User: The target is the HTH lacI-type domain-containing protein from Flavobacteriaceae, and the sequence here may be only part of it. The binder is a 74-residue minibinder.
Target sequence: MTTLKKISHLTGFSISTISKALNDKHDINVDTKRIIQEFALKTDYRPNKNALALRSSKSSIIAIIVPRINNALYSEMLYDIQKCASKKGYRIMLFQSFEEVATIKHYLEDINDGSVDAAIVLTINKNIENEISLSKRRNLPTVFIQINHEQSNFNIKESCAELFENLLKQIN
Starting binder sequence: EDYILYIIVYVPGDDDDGPPRLIPAVEITYNPSNPDDAKKFMKYIAAALEAAMKRYGSDDDDELEKALKKVLKQ

Folding the sequences together gives this model.
Amino acid sequence: MTTLKKISHLTGFSISTISKALNDKHDINVDTKRIIQEFALKTDYRPNKNALALRSSKSSIIAIIVPRINNALYSEMLYDIQKCASKKGYRIMLFQSFEEVATIKHYLEDINDGSVDAAIVLTINKNIENEISLSKRRNLPTVFIQINHEQSNFNIKESCAELFENLLKQIN
Amino acid sequence: EDYILYIIVYVPGDDDDGPPRLIPAVEITYNPSNPDDAKKFMKYIAAALEAAMKRYGSDDDDELEKALKKVLKQ
């Protein structure tokens, strides 16, 4: 069942009319075009075929960016991540950031060419999400693991665990 | 020694002036010498990776897009 079929059901317009409106054709009523385009924007419609075509070649590789491999903490975390990835059928590609945000950005931009399916970044930088600026056209799923040496004043892990499990139920 | 890990799914902004968003922000305690902490860490990494991949890469179903959109609105 295509996404255009669902829009056709919800809006009452034919699939041909919806396709013309989403491709901004001029041989369709201007008001009808606007209604369909606004509906697609409001519902965050994305063409499934275009997304699949952009990523049609899955690598089964996950990039892991660690500050350095010769550190006991990072080595143990890498061991756990590799074990988890292997159970899910993934191999890893390993990079060292040396605690430099510019190096993290460089690797994340470099591997955004389809060579990996996702990236995991280990960092002690508490502001990584504000300091890293990536291309707006990124399609590389990325997870940051932010590491702190002492117990956080942000001590609500039971509440966070419940929220996380609820998010997983909504996604699955 | 105990560490505090924040596990974050990175979501780029939808426009040129939007900052990236954090989804989800999970805090766990991690002692690398504790096997129970290793199991917990692997559980949360697997969940975070799966969520990230669904957000960016599982577009065969509009319902999946709606679920990711709900997560992003928090």
């Amino acid at each position: 069942m295509t996404t255009l079929k669902k829009i056709s059901h919800l809006t009452g317009f034919s699939i041909s009319t919806i396709s013309k409106a989403l491709n901004d054709k001029h041989d369709i009523n201007v008001d009808t075009k606007r209604i369909i385009q606004e509906f697609a924007l409001k519902t965050d419609y994305r063409p499934n075929k275009n997304a699949l075509a952009l990523r049609s070649s899955k690598s089964s590789i996950i990039a892991i960016i660690v500050p350095r491999i010769n550190n006991a903490l990072y080595s143990e975390m890498l061991y756990d991540i590799q074990k988890c990835a292997s159970k899910k059928g993934y191999r890893i590609m390993l990079f060292q950031s040396f605690e430099e945000v510019a190096t993290i950005k460089h690797y994340l931009e470099d591997i955004n060419d389809g060579s990996v399916d996702a990236a995991i970044v280990l960092t002690i930088n508490k502001n990584i999400e504000n300091e890293i600026s990536l291309s707006k056209r990124r399609n590389l799923p990325t997870v940051f693991i932010q590491i702190n040496h002492e117990q956080s004043n942000f001590n609500i892990k039971e509440s966070c665990a419940e929220l996380f499990e609820n998010l997983l139920k909504q996604i699955n | 020694e105990d560490y505090i890990l924040y596990i974050i799914v990175y979501v780029p902004g939808d426009d040129d002036d939007g900052p990236p968003r954090l989804i989800p922000a999970v805090e766990i305690t991690y002692n690398p010498s504790n096997p129970d902490d290793a199991k917990k860490f692997m559980k949360y990494i697997a969940a975070a990776l799966e969520a990230a991949m669904k957000r960016y890469g599982s577009d065969d179903d509009d319902e999946l897009e709606k679920a990711l959109k709900k997560v992003l609105k928090q």
What does the binding site look like?

Expert: LacI-type proteins are typically DNA-binding transcription regulators. The site combines an exposed strand, Thr142 to Asn148, with helices on either side: one carries Leu73, Met77, Ile81, Cys84 and Lys88, the other Phe164 and Leu168. A loop from Leu134 to Pro141 borders it. In the starting design, the binder's strand 1 pairs backbone to backbone with the target strand, while its helix 1 covers greasy residues such as Met77, Ile120 and Val143. The target's Glu129 and Lys88 add charge. Structures and binding effects alike are computed predictions here; nothing has been measured in a lab.

User: Start with Glu50Asp, in the middle of the binder's helix 1. What does it do?

Expert: It is predicted to strengthen binding, so this becomes the best design so far. Glu50 makes no steady contact with the target, whereas Asp50 forms a salt bridge with the target's Lys88. Both side chains are acidic, so the shorter one probably just suits this spot better.

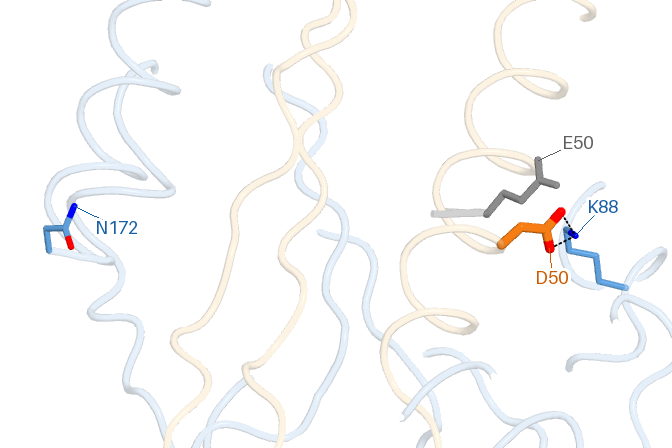
Close-up of Glu50Asp with the target's Lys88 and Asn172; the old side chain is gray, the new one orange and the target's residues blue. Each close-up shows one of several predicted models, with close polar atoms joined by dashes; the discussion ignores those that don't recur across predictions.

User: Keep Asp50 and add three substitutions: Thr29Arg on strand 2, plus Lys39Ala and Met53Leu on helix 1. How does that design fare?

Expert: Its predicted binding is about the same, so the best design so far still carries only Glu50Asp. Arg29 merely grazes the target's Glu150, and position 39 has no steady contact before or after. Leu53 keeps Met53's packing against Tyr90 and Ala118 and adds Asp117. One greasy side chain replaces another there, which may be why little changes.

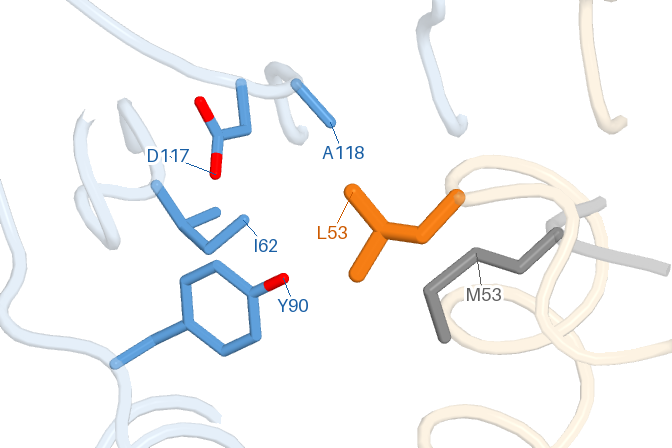
Close-up of Met53Leu, with the old binder laid onto the new pose, beside the target's Ile62, Tyr90, Asp117 and Ala118.

User: What about Leu49Ile, Ala52Ser and Met53Leu together, all on helix 1?

Expert: That trio is predicted to weaken binding by a large margin, and it is not kept. Ile49 holds on to the target's Ile120 and gains Val143 but loses Ile62. Ser52 still packs against Pro141, and its side chain adds a hydrogen bond to the backbone of Thr142. Leu53 now touches Pro141 instead of Tyr90 and Ala118, and the binder's Pro12 loses its contacts with Asn139, Leu140 and Pro141. The lost packing probably contributes, but the design cannot say which substitution is responsible.

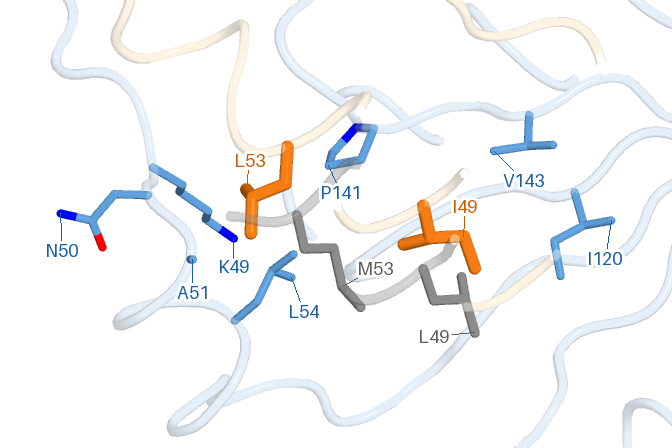
Close-up of Leu49Ile and Met53Leu with nearby target residues, including Ile120, Pro141 and Val143.

User: Pro12 sits in the loop just after strand 1. What if it alone changes, as Pro12Ala?

Expert: This substitution is predicted to weaken binding, so proline stays. Pro12 packs against the target's Asn139, Leu140 and Pro141; Ala12 gives up all three and rests on Arg138 instead. The smaller side chain likely covers less of the loop.

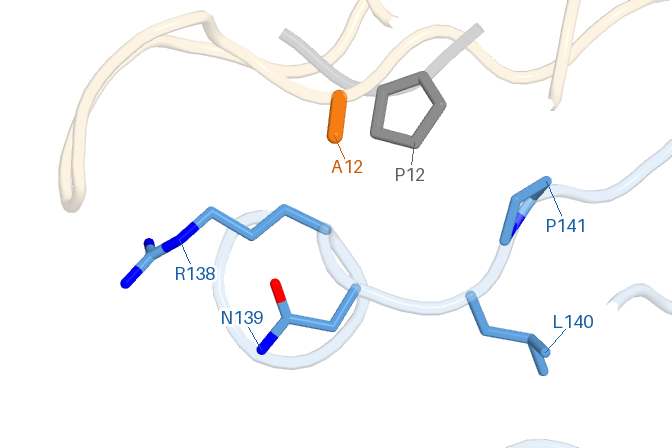
Close-up of Pro12Ala with the target's Arg138, Asn139, Leu140 and Pro141.

User: Now strand 1 itself. What does Tyr6Arg do?

Expert: No clear change in binding is predicted, and Tyr6 remains in the best design so far. Either residue keeps the backbone hydrogen bond with the target's Gln146 and packs against it. Arg6 adds a hydrogen bond to Gln146 and a salt bridge with Glu129, but Pro12 loses its contacts with Asn139, Leu140 and Pro141. Those gains and losses may offset each other.

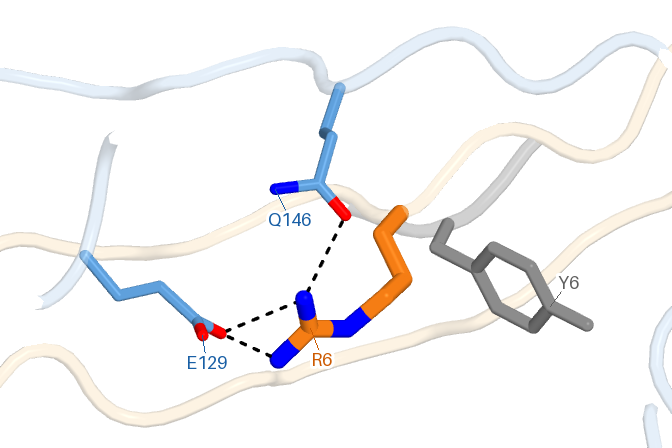
Close-up of Tyr6Arg, with the old binder laid onto the new pose, beside the target's Glu129 and Gln146.

User: And Ile8Arg, two residues along the same strand?

Expert: Here too, predicted binding stays about level, so Ile8 is retained. The backbone hydrogen bond with the target's Phe144 survives, and Arg8 gains packing and a salt bridge with Glu129. The contacts don't show why this extra charge pairing brings no predicted benefit.

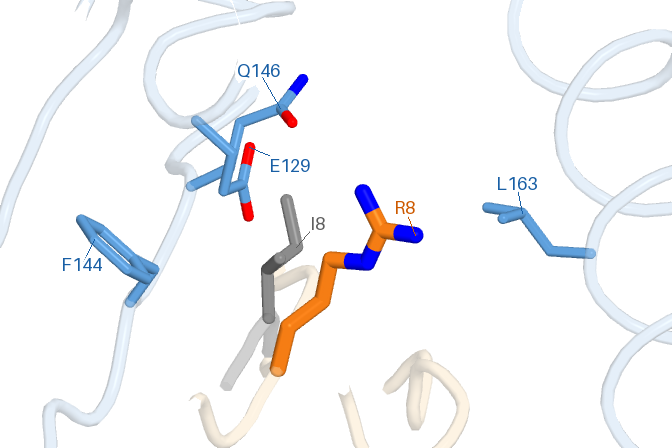
Close-up of Ile8Arg with the target's Glu129, Phe144, Gln146 and Leu163.

User: Moving to helix 2, does Lys69Arg matter?

Expert: Not noticeably: predicted binding is about the same, and Lys69 stays. Neither side chain has a steady contact with the target, and both are positively charged, so a small effect is unsurprising.

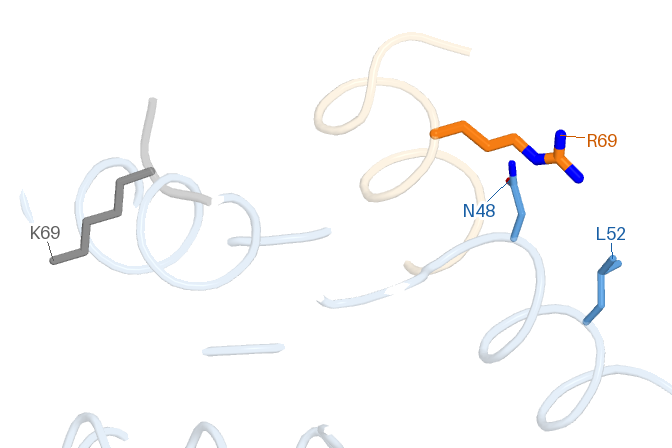
Close-up of Lys69Arg, with the old binder laid onto the new pose, beside the target's Asn48 and Leu52.

User: Back to position 8, this time with a smaller greasy residue: Ile8Val?

Expert: Binding is predicted to weaken, and isoleucine is kept. Val8 preserves the backbone hydrogen bond with the target's Phe144, so the contacts at this position don't explain the drop. Elsewhere, Pro12 loses Leu140 and Pro141 while Met53 gains Pro141; the losses around Pro12 may play a part.

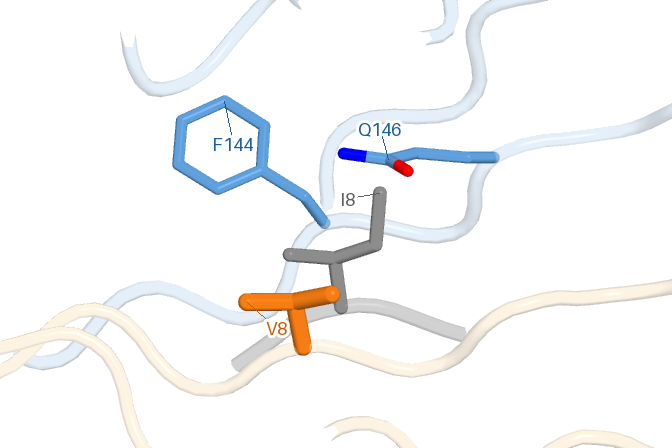
Close-up of Ile8Val, with the old binder laid onto the new pose, beside the target's Phe144 and Gln146.

User: Suppose Tyr6Arg and Ile8Arg are combined, with Asp16Pro added in the loop after strand 1?

Expert: The combination is predicted to strengthen binding. The best design so far now carries Asp50, Arg6, Arg8 and Pro16.

Arg8 pairs with the target's Glu129, hydrogen-bonds to Gln146 and keeps its backbone bond with Phe144. Arg6 keeps its backbone bond with Gln146 but not Tyr6's packing. Position 16 shifts from grazing Lys5 to grazing Arg137. Nearby, Ile7 packs against Ile145, Val9 against Val143, and Tyr10 gains a hydrogen bond to Glu129, though a few other contacts disappear. Positive charge facing Glu129 is a plausible help, but each arginine alone made no clear difference and Asp16Pro was not tested alone, so the credit stays shared.

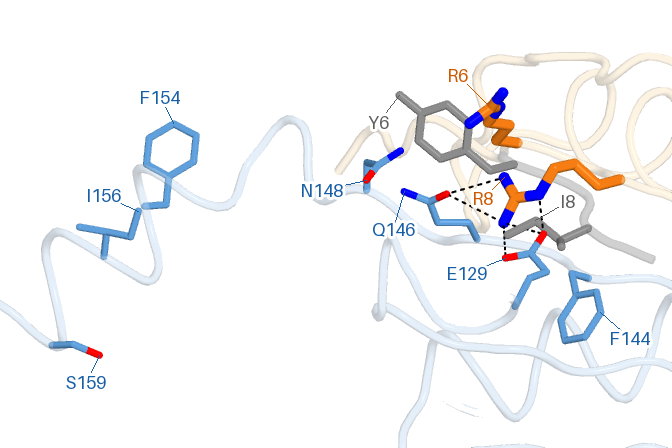
Close-up of Tyr6Arg and Ile8Arg with nearby target residues, including Glu129, Phe144 and Gln146.

User: On that new background, what do Tyr3Lys, Ile4Asn and Arg8Asn do to strand 1?

Expert: Together they are predicted to weaken binding greatly, so none is carried forward. Tyr3 packs against the target's Leu73, Ile147 and His149; Lys3 retains only Leu73. Asn4 keeps the backbone hydrogen bond with Asn148 and touches Asn148, Gln151 and Ser152. Asn8 keeps its hydrogen bonds with Phe144 and Gln146 but loses the salt bridge with Glu129, and Tyr10 loses its bond to Glu129 as well. Less aromatic packing and a missing charge pair could both contribute; the trio doesn't separate them.

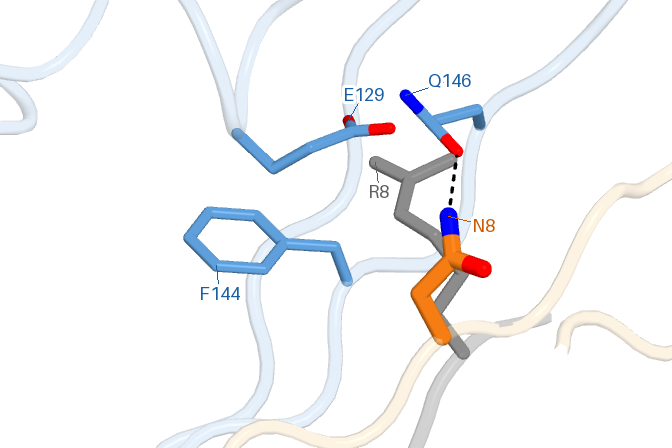
Close-up of Arg8Asn, with the old binder laid onto the new pose, beside the target's Glu129, Phe144 and Gln146.

User: Next, Pro24Gly on strand 2 with Leu49Ile and Met53Leu on helix 1?

Expert: This design is predicted to strengthen binding, and all three substitutions join the best design so far. Ile49 keeps the target's Lys88 and Ile120 and adds Ile62. Leu53 gives up Ile62 but holds Tyr90, Asp117 and Ala118. Gly24 just grazes Phe164 and Leu167, where Pro24 had no steady contact, and Val26 now packs against Phe164. Tyr30, however, loses its hydrogen bond to Asp80.

The better fit of Ile49 may help, but no substitution is isolated. The same pair at 49 and 53 also appeared in the much weaker design with Ala52Ser, so its effect seems to depend on its surroundings.

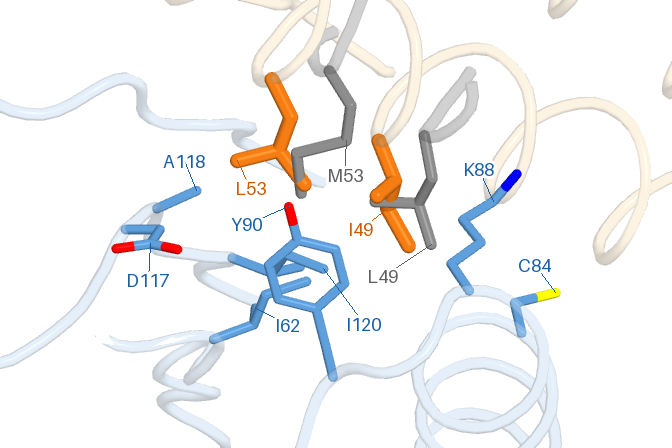
Close-up of Leu49Ile and Met53Leu with nearby target residues, including Ile62, Lys88, Tyr90 and Ile120.

User: Would a second acid on helix 1, Ala46Asp, help?

Expert: Predicted binding is essentially unchanged, and Ala46 stays. Ala46 only brushes the target's Cys84 and Lys88, whereas Asp46 forms a salt bridge with Lys88. Asp50 already pairs with that lysine, so another negative charge may add little.

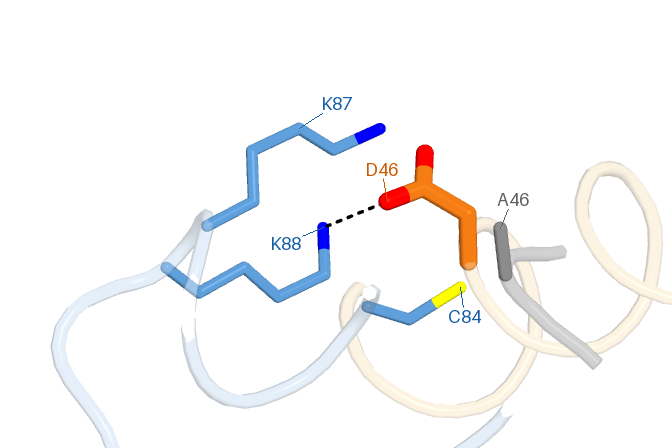
Close-up of Ala46Asp with the target's Cys84, Lys87 and Lys88.

User: And Asp37Met, near the start of helix 1?

Expert: No meaningful effect on binding is predicted, so Asp37 remains. Neither residue has a steady contact with the target. Small gains elsewhere, Leu5 on Ile145 and Pro32 on Glu76, come without a predicted benefit.

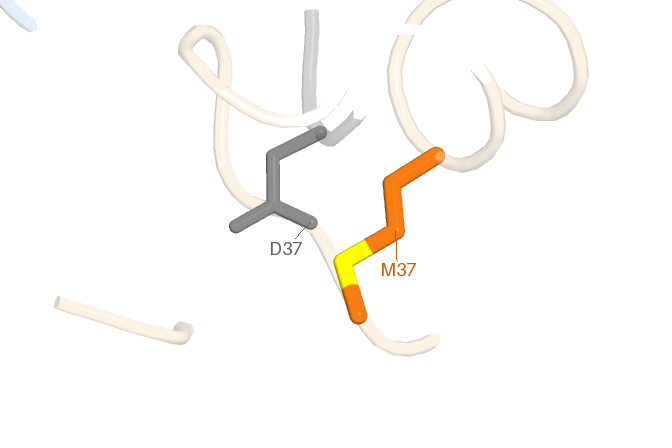
Close-up of Asp37Met, with no target residue close enough to be drawn.

User: What happens with Thr29Arg, Lys39Ala and Lys69Asp together?

Expert: Binding is again predicted to hold steady, and the three are left out. Arg29 forms a salt bridge with the target's Glu150. Position 39 stays without a steady contact, and Asp69 loses Lys69's faint touch on Asn172. The contacts alone don't explain why the new salt bridge fails to register.

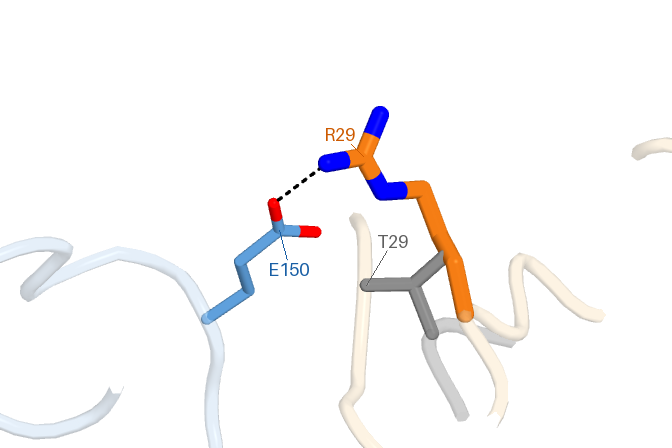
Close-up of Thr29Arg, with the old binder laid onto the new pose, beside the target's Glu150.

User: Does Gly18Ala, in the loop after strand 1, change anything?

Expert: Very little: predicted binding is about the same, and glycine stays. Gly18 lightly touches the target's Ser135, Lys136 and Arg137, while Ala18 has no steady contact. Such faint contacts probably contribute little.

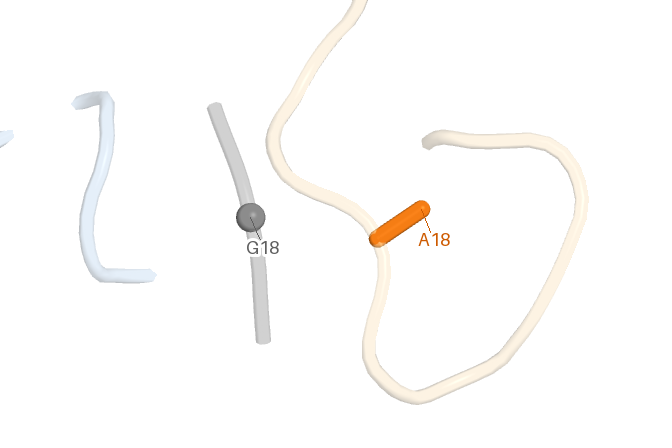
Close-up of Gly18Ala, with no target residue close enough to be drawn.

User: How about Asp2Ser at the start of the chain, Asp17Glu in the loop and Asp62Arg on helix 2?

Expert: The three together leave predicted binding about where it was, so none is adopted. Ser2 gains packing and a backbone hydrogen bond with the target's Glu150, where Asp2 only grazed His149. Glu17 loses a light touch on Arg137, position 62 has no steady contact either way, and Val26 loses Phe164. Gains at the edge may be offset by that loss.

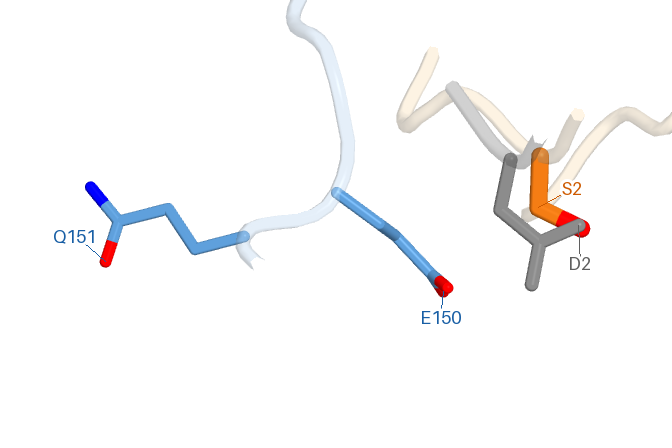
Close-up of Asp2Ser with the target's Glu150 and Gln151.

User: Which design is the best overall, then?

Expert: It is the one carrying Glu50Asp, Tyr6Arg, Ile8Arg, Asp16Pro, Pro24Gly, Leu49Ile and Met53Leu. It is predicted to bind far more strongly than the starting design, and its modelled interface is confident. Whether it really binds is unknown.
Final binder sequence: EDYILRIRVYVPGDDPDGPPRLIGAVEITYNPSNPDDAKKFMKYIAAAIDAALKRYGSDDDDELEKALKKVLKQ

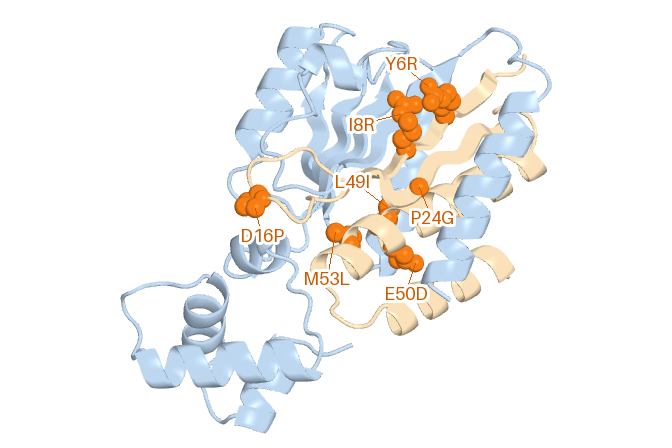
The whole final complex, with the target pale blue, the binder pale orange and the side chains that differ from the start shown as orange spheres.

User: So what does this target want from a binder?

Expert: The predictions favor a strand that pairs with the target's Thr142 to Asn148, backed by a greasy helix. On the strand, Tyr3 offers broad packing over Leu73, Ile147 and His149; the trio that replaced it with lysine did much worse, though the blame is shared. Position 8 accepts isoleucine or arginine but not valine without a predicted loss, and arginine can pair with Glu129. Arginine at 6 is also tolerated, and the two arginines appear together in a stronger predicted design.

Proline at 12 is worth keeping for its packing on the 139 to 141 loop. On the helix, position 50 favors aspartate, facing Lys88, while 49 and 53 need greasy side chains matched to the pocket around Ile62, Tyr90, Ala118 and Ile120. Isoleucine and leucine work there in the best design, but not in every combination.

What to avoid is trimming Pro12, swapping several strand residues for polar ones at once, or assuming that every added salt bridge helps: those at positions 29 and 46 bring no clear predicted gain. Changes at positions 37 and 69, which barely meet the target, show little predicted effect.